# Designing a minibinder against the KH-like domain of GTPase Der

The target is the KH-like domain of GTPase Der from *Chloroherpeton thalassium*.

Target sequence: MKIDTSRLNNLMLNDIKRTPPSSKSGKEIKIKYLTQLATEPPLFGLFAGNPQLIEEHYKRFLERKLREHFGFEGTPIELKFRRK

Starting binder: KEEFRRTLRSIKAYLEGKAKEVAGLPKYLEAVENIILIINWNLELLDELSDKSLRSNIEQILSLIPEAEEIGEAEAIEQNQ

Co-folded model of the target and the binder:
């Protein structure tokens, strides 16, 4: 399933704004933009400041929100992060 | 895979020129720069992504260009008020 990039960002960035990621260091983690890079399996790329500080539980939150909005029932979701 | 690389590089070159043209329109510039970021990631993953994914990603990239242009047109109107 290929998700429209504008729809992906509209829905996911709203969720991220409501529940922003935090880091142990207190440094700000800003997730700025998302894109889908593949469909089999679904691969999502996220551009973020300080992406190495994003904790595993927050990645699970992102996966849960992706499933809530778009489905992917029974399919592993892959996330990749790139510094911007 | 070389055809996909050439296509992605061609779109990127066009957008890099656009970014210089629209440097005075920060929202348009940001939209253009986001598309360039997506292209760079596809180039980085070129050998790992399937042909189906690359074709789909290129179609999405091309569809984002007119969306960025619409942002720029609205922004230019706002700056002239």
């Amino acid at each position: 399933m290929k998700i429209d990039t504008s729809r992906l960002n509209n829905l996911m960035l709203n969720d991220i704004k409501r529940t922003p990621p935090s880091s142990k260091s207190g440094k700000e983690i800003k997730i700025k933009y998302l894109t889908q890079l593949a469909t089999e399996p679904p691969l999502f790329g996220l551009f973020a400041g300080n992406p190495q500080l994003i904790e595993e539980h927050y990645k699970r939150f992102l996966e849960r929100k992706l499933r809530e909005h778009f489905g992917f029932e029974g399919t592993p979701i892959e996330l990749k992060f790139r510094r911007k | 895979k070389e055809e996909f690389r050439r296509t992605l590089r061609s779109i990127k070159a066009y957008l890099e020129g656009k970014a210089k043209e629209v440097a005075g329109l920060p929202k348009y510039l940001e939209a253009v720069e986001n598309i360039i970021l997506i292209i760079n990631w596809n180039l980085e993953l070129l050998d790992e992504l399937s042909d189906k994914s690359l074709r789909s990603n290129i179609e999405q990239i091309l569809s984002l260009i007119p969306e960025a242009e619409e942002i720029g047109e609205a922004e230019a109107i706002e700056q002239n008020q």

Every structure and every effect on binding described here is computed, not measured.

## 1. What happens when W41F shrinks an aromatic ring in the binder's second helix?

Predicted affinity is higher, and this candidate becomes the current lead. Trp41 lay against the target's Leu37, Gly45, Leu46, Phe47, Lys80, Phe81 and Arg82. Phe41 keeps all but Leu46 and Phe81, while binder Leu49 now reaches target Leu37. The smaller ring may let the helix settle more comfortably on this largely nonpolar patch.

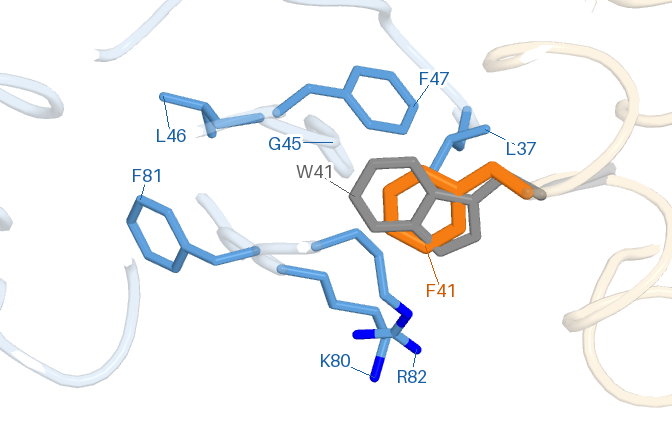
W41F beside target Leu37, Gly45, Phe47 and Arg82, with the old side chain gray, the new one orange and target residues blue. Each close-up shows one of several predicted models, with close polar atoms joined by dashes; some don't hold up in repeat predictions, and the text doesn't count them.

## 2. Does the length of an acid matter, as in E44D?

The substitution is expected to hurt. Binder Glu44 both forms a salt bridge with target Arg82 and rests against it. Asp44 keeps the bridge but loses the packing, which suggests that the extra methylene contributes along with the charge.

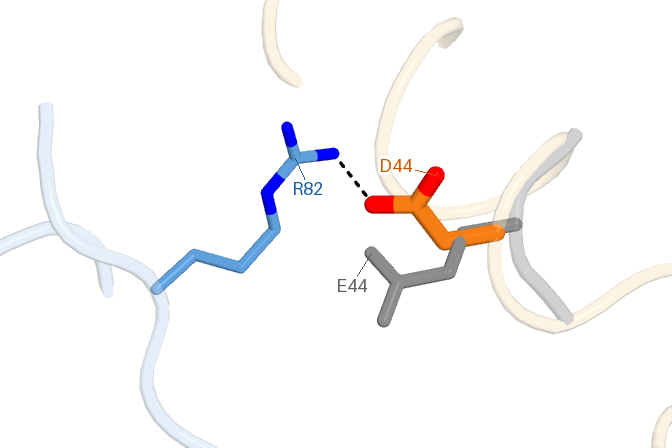
E44D beside target Arg82.

## 3. What does F41Q do by exchanging a ring for an amide?

Predicted affinity is far lower. No reliable bound arrangement emerges, so there are no new contacts to read. A polar amide is probably a poor replacement for a ring covering target Leu37, Gly45 and Phe47.

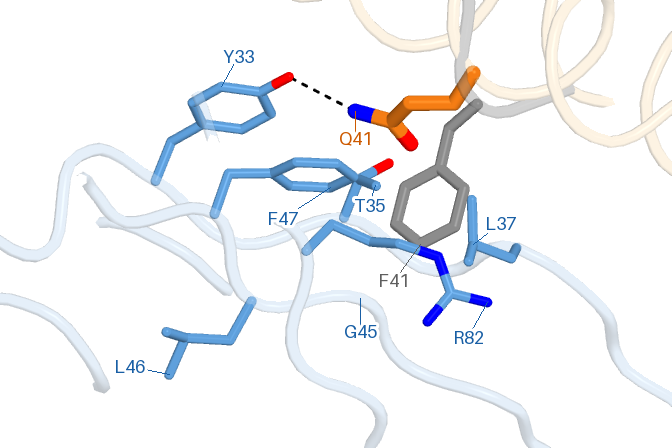
F41Q with target Leu37, Gly45, Phe47 and Arg82.

## 4. How do L37M, I38V and E67L fare together?

The candidate ranks about level with the current lead, which stays. Binder Met37 still touches target Phe47 and Lys84, and Val38 still meets target Tyr33 and Thr35. In the third helix, Leu67 removes a like-charge encounter with target Asp4 but gives up a hydrogen bond to Ser6. The effects may be individually small, or may cancel.

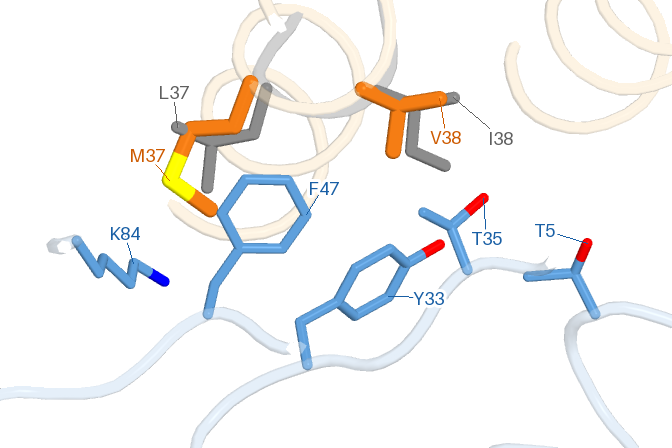
I38V and L37M with target Tyr33, Thr35, Phe47 and Lys84.

## 5. What about F41I, N57E and L64V, spread over two helices?

This is a much poorer predicted binder, and its placement on the target is uncertain. In the current lead, Phe41 covers the nonpolar patch, Leu64 rests on target Thr5, and Asn57 hydrogen-bonds to target Lys2 and the Leu37 backbone. Glutamate lacks asparagine's hydrogen-bond donor, and isoleucine and valine branch close to the backbone. Any of the three could be responsible.

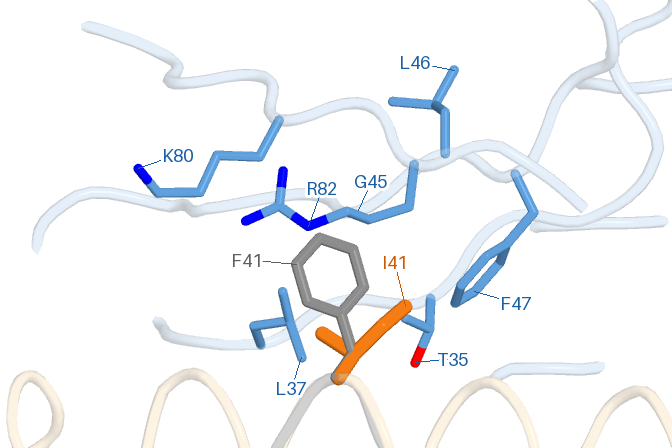
F41I, laid onto the earlier design's pose, with target Leu37, Gly45, Phe47 and Arg82.

## 6. What follows when S53D puts an acid in the third helix?

The substitution is computed to be favorable and joins W41F in the current lead. Binder Ser53 only rested against target Ala38. Asp53 keeps that contact and adds hydrogen bonds to both the backbone and the side chain of target Thr39. A short carboxylate seems well placed to accept bonds from this loop.

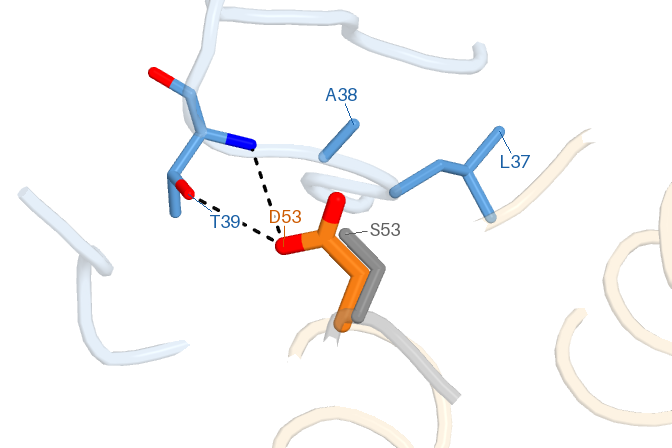
S53D beside target Leu37, Ala38 and Thr39.

## 7. Does removing a hydroxyl with S56A make a difference?

Predicted affinity is essentially unchanged, and the substitution is not kept. Serine and alanine at this third-helix position both just graze target Lys2, so the hydroxyl apparently does little for the interface.

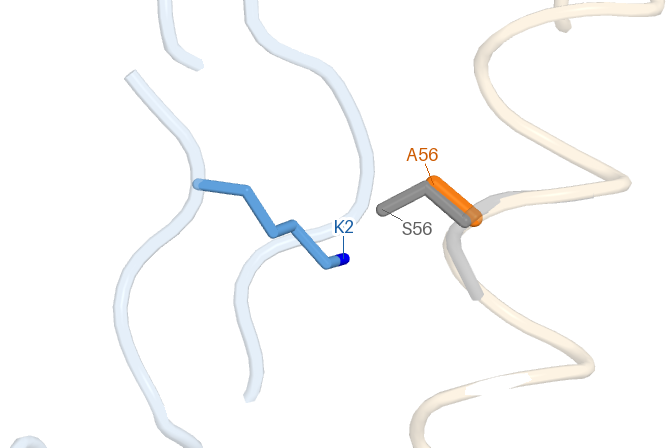
S56A beside target Lys2.

## 8. How does the binder respond to I38F, F41S and Q60I?

The candidate ranks far lower. Of the target patch that Phe41 covered, Ser41 touches only Leu37, while binder Phe38 trades target Tyr33 for Leu37. Binder Gln60 had hydrogen-bonded to the target's Ile3 backbone and lain against Asp4 and Thr5, but Ile60 meets only Lys2. Hydrogen bonds from binder Asn34 to target Lys84 and from Asp53 to the Thr39 backbone also vanish. Stripping the nonpolar patch is a plausible cause, though no substitution is isolated.

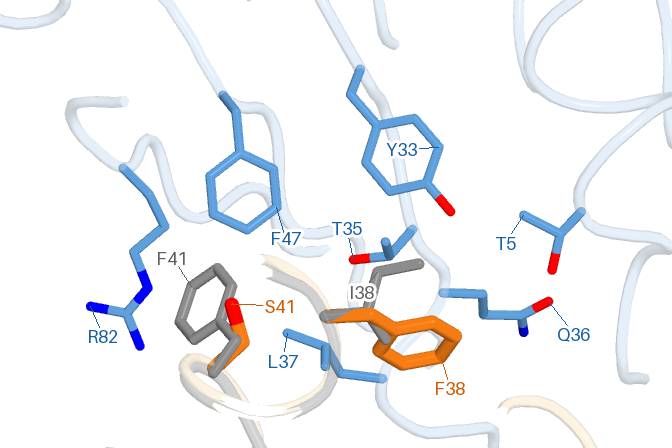
F41S and I38F with target Tyr33, Thr35, Leu37 and Phe47.

## 9. What if D53L supplies a nonpolar side chain of similar shape?

The substitution is expected to hurt badly. Leu53 still touches target Ala38 but cannot make either hydrogen bond to Thr39. Binder Leu49 and Asn57 also stop packing against target Leu37, and a new bond from Ser56 to target Lys2 does not compensate. This spot appears to favor a small polar group.

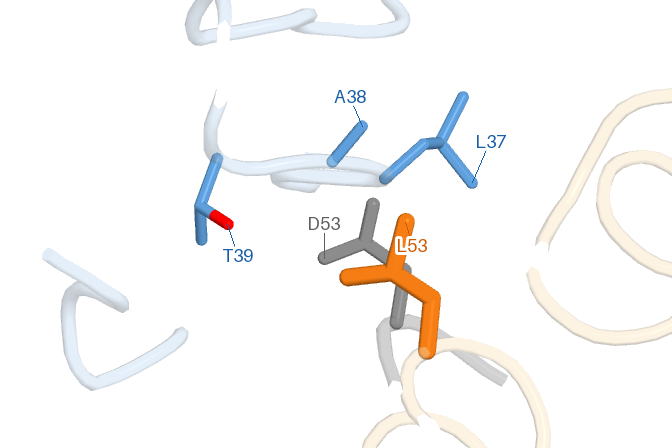
D53L beside target Leu37, Ala38 and Thr39.

## 10. Where do I38A, L49A and E67H take the design?

Predicted affinity is lower. Binder Ala38 keeps target Thr35 but no longer reaches Tyr33. Ala49, in the loop between helices, lets go of target Leu37, although binder Leu45 now touches it. His67 merely brushes target Ser6, where glutamate made a hydrogen bond. Lost nonpolar packing is a likely cost, but the three effects cannot be separated.

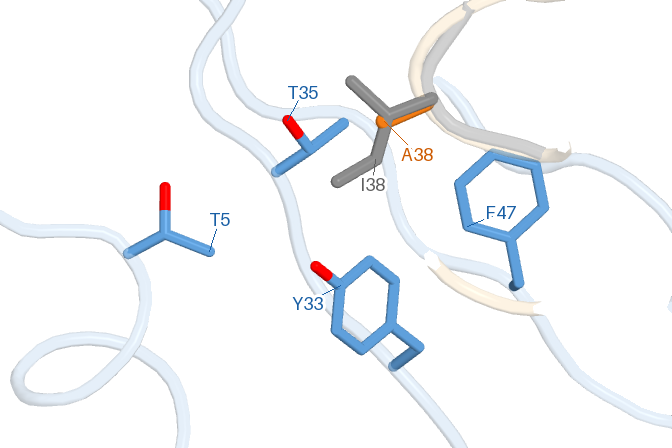
I38A with target Tyr33 and Thr35.

## 11. What comes of L64F, a larger side chain in the third helix?

It makes a much poorer predicted binder. Phe64 sits on target Thr5 as leucine did, but its neighbors shift: binder Gln60 loses its bond to the target's Ile3 backbone, and Glu67 loses its bond to Ser6. New contacts elsewhere, including a salt bridge from binder Glu30 to target Lys84, do not make up the difference. The ring may be too bulky for the helix to lie properly here.

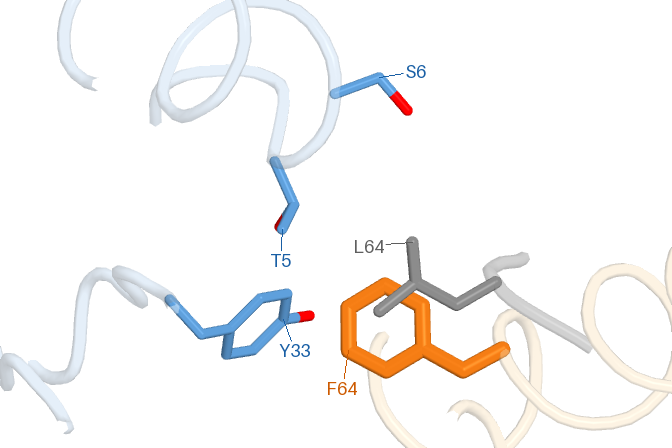
L64F with target Thr5, Ser6 and Tyr33.

## 12. And what does Q60Y do, one helical turn earlier?

This candidate ranks far below the current lead. Tyr60 packs against and hydrogen-bonds to target Thr5, but gives up glutamine's contacts with Ile3 and Asp4. Farther off, binder Asn34 leaves target Tyr33, Asn57 stops packing on target Leu37, and Asp53 loses its bond to the Thr39 backbone. Such scattered losses suggest that the rigid ring displaces the binder.

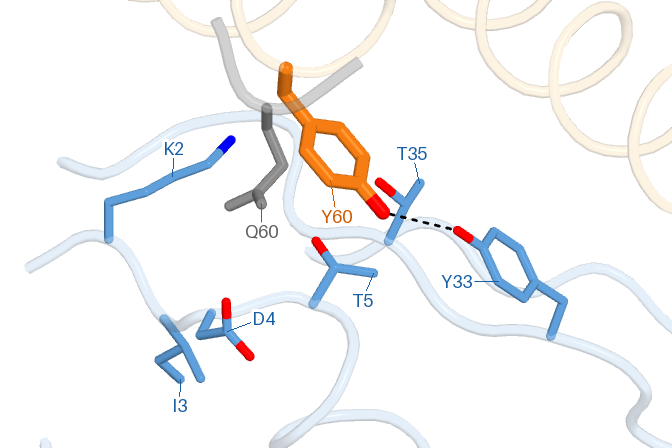
Q60Y with target Lys2, Ile3, Asp4 and Thr5.

## 13. How much does the single hydroxyl added by F41Y matter?

The substitution is computed to be unfavorable. Tyr41 touches the same target residues as Phe41, and the one loss is the hydrogen bond from binder Asn34 to target Lys84. The contacts explain little, but the hydroxyl gains no bonding partner on the target and may be costly to bury.

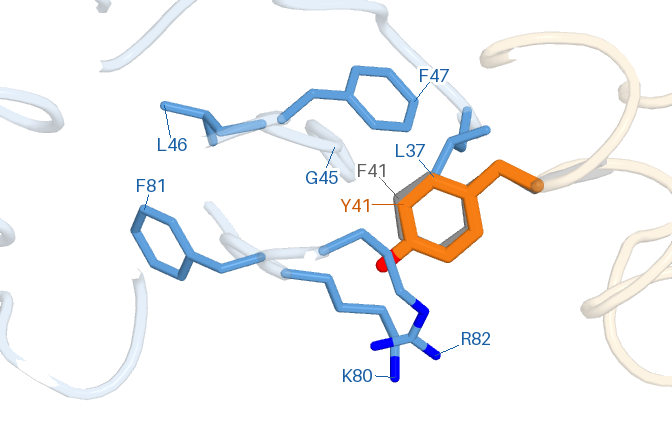
F41Y with target Leu37, Gly45, Phe47, Lys80 and Arg82.

## 14. What is the effect of combining L37E, E44R and S56A?

Predicted affinity is much lower. Binder Glu37 brings a charge against target Phe47 and loses contact with Lys84. Arg44 replaces the salt bridge to target Arg82 with two positive charges side by side. Ala56 still only skims target Lys2 and made little difference alone, so the two charge changes are the likelier culprits.

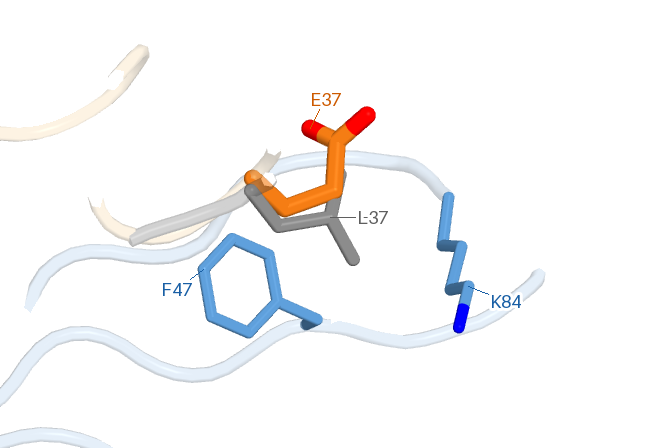
L37E beside target Phe47 and Lys84.

## 15. What happens when F41M replaces the ring with a flexible chain?

The two rank about equally, and the current lead keeps Phe41. Met41 reaches the same target residues. Binder Leu45 gains contact with target Lys80, while Asp53 loses its bond to the Thr39 backbone. The patch seems to need nonpolar bulk that fits, whether aromatic or not.

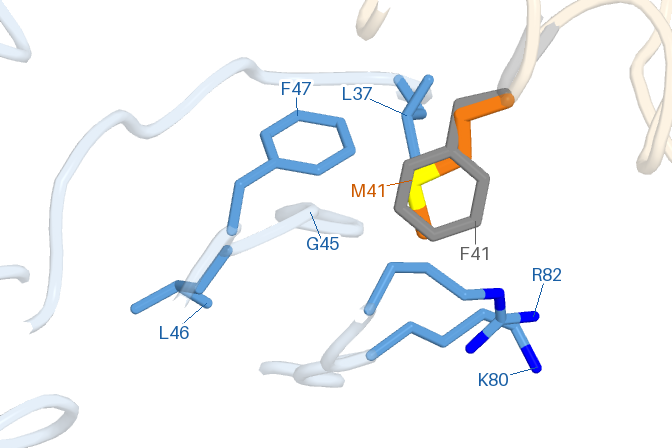
F41M with target Leu37, Gly45, Phe47, Lys80 and Arg82.

## 16. What does D53E do by lengthening the acid?

Its predicted affinity falls far below the current lead's. Glu53 keeps target Ala38 and the bond to the Thr39 backbone, but loses the bond to that residue's side chain. Binder Leu49 also leaves target Leu37, while Glu30 gains a salt bridge to target Lys84. These changes look modest for so large a drop. Since the charge is the same, the longer side chain probably fits poorly.

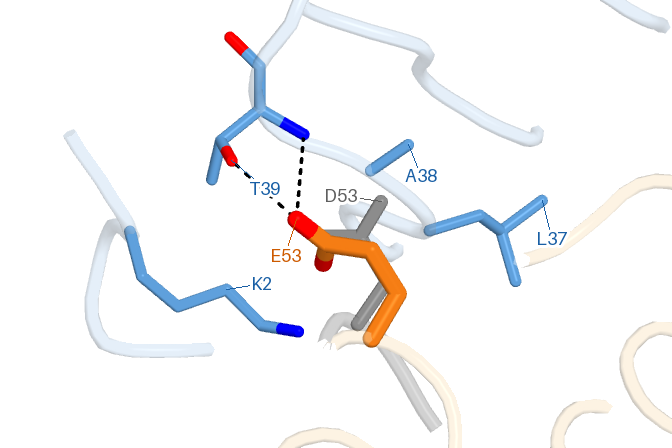
D53E with target Leu37, Ala38 and Thr39.

## 17. How do E3P, F41L and S63K, one in each helix, work out?

The candidate is a better predicted binder, and all three substitutions are kept. Binder Ser63 made no lasting target contact, whereas Lys63 forms a salt bridge with target Asp4. Leu41 holds target Leu37, Phe47 and Arg82 but releases Gly45 and Lys80, and binder Leu45 picks up Lys80. Binder Ser56 now rests on target Lys2, and Gln60 loses its bond to the Ile3 backbone. Position 3 stays clear of the target as either glutamate or proline. The salt bridge is an appealing explanation, but none of the three is tested alone.

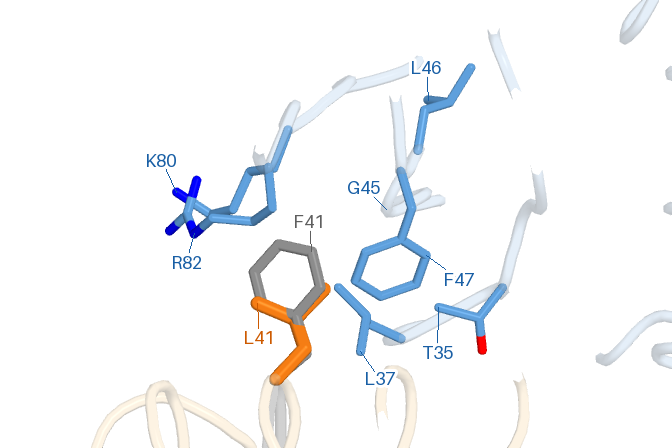
F41L with target Leu37, Gly45, Phe47, Lys80 and Arg82.

## What does this target want from a binder?

The best design is candidate 17, which differs from the start by E3P, W41L, S53D and S63K. It is a far better predicted binder, with a confidently modelled interface.

Final binder: KEPFRRTLRSIKAYLEGKAKEVAGLPKYLEAVENIILIINLNLELLDELSDKDLRSNIEQILKLIPEAEEIGEAEAIEQNQ

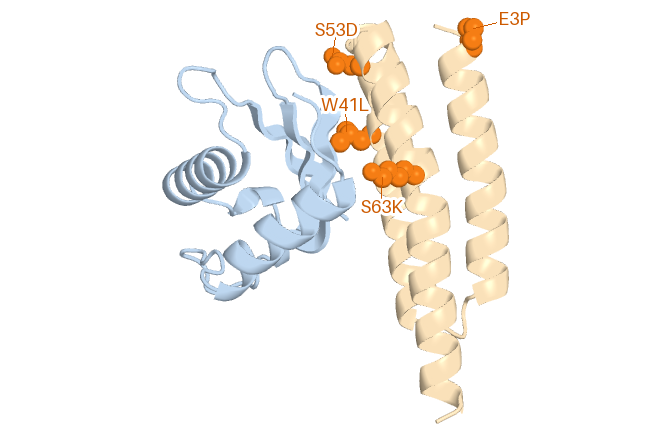
The final complex, with the target pale blue, the binder pale orange and side chains that differ from the start as orange spheres.

Along the binder's second helix, the predictions favor nonpolar side chains against the target's strands. Position 41, over target Leu37 and Phe47, does well with phenylalanine or methionine, and carries leucine in the best design. Tryptophan and tyrosine rank below phenylalanine, and glutamine far below. Binder Leu37, Ile38, Leu45 and Leu49 extend this packing. At its edge, position 44 favors glutamate over aspartate for pairing with target Arg82.

Along the third helix, the predictions favor closely fitted polar groups. Position 53 wants aspartate against target Thr39. Binder Asn57 bonds to target Lys2 and the Leu37 backbone, Gln60 bonds to Thr5, and Leu64 packs against Thr5. Lysine at position 63 complements target Asp4, though its separate contribution is unknown.

The predictions argue against aromatic rings at positions 60 and 64, leucine or glutamate at 53, and polar groups at 41. On the weaker evidence of combined substitutions, they also discourage trimming positions 38 and 49 to alanine, putting an acid against target Phe47, or facing target Arg82 with another positive charge.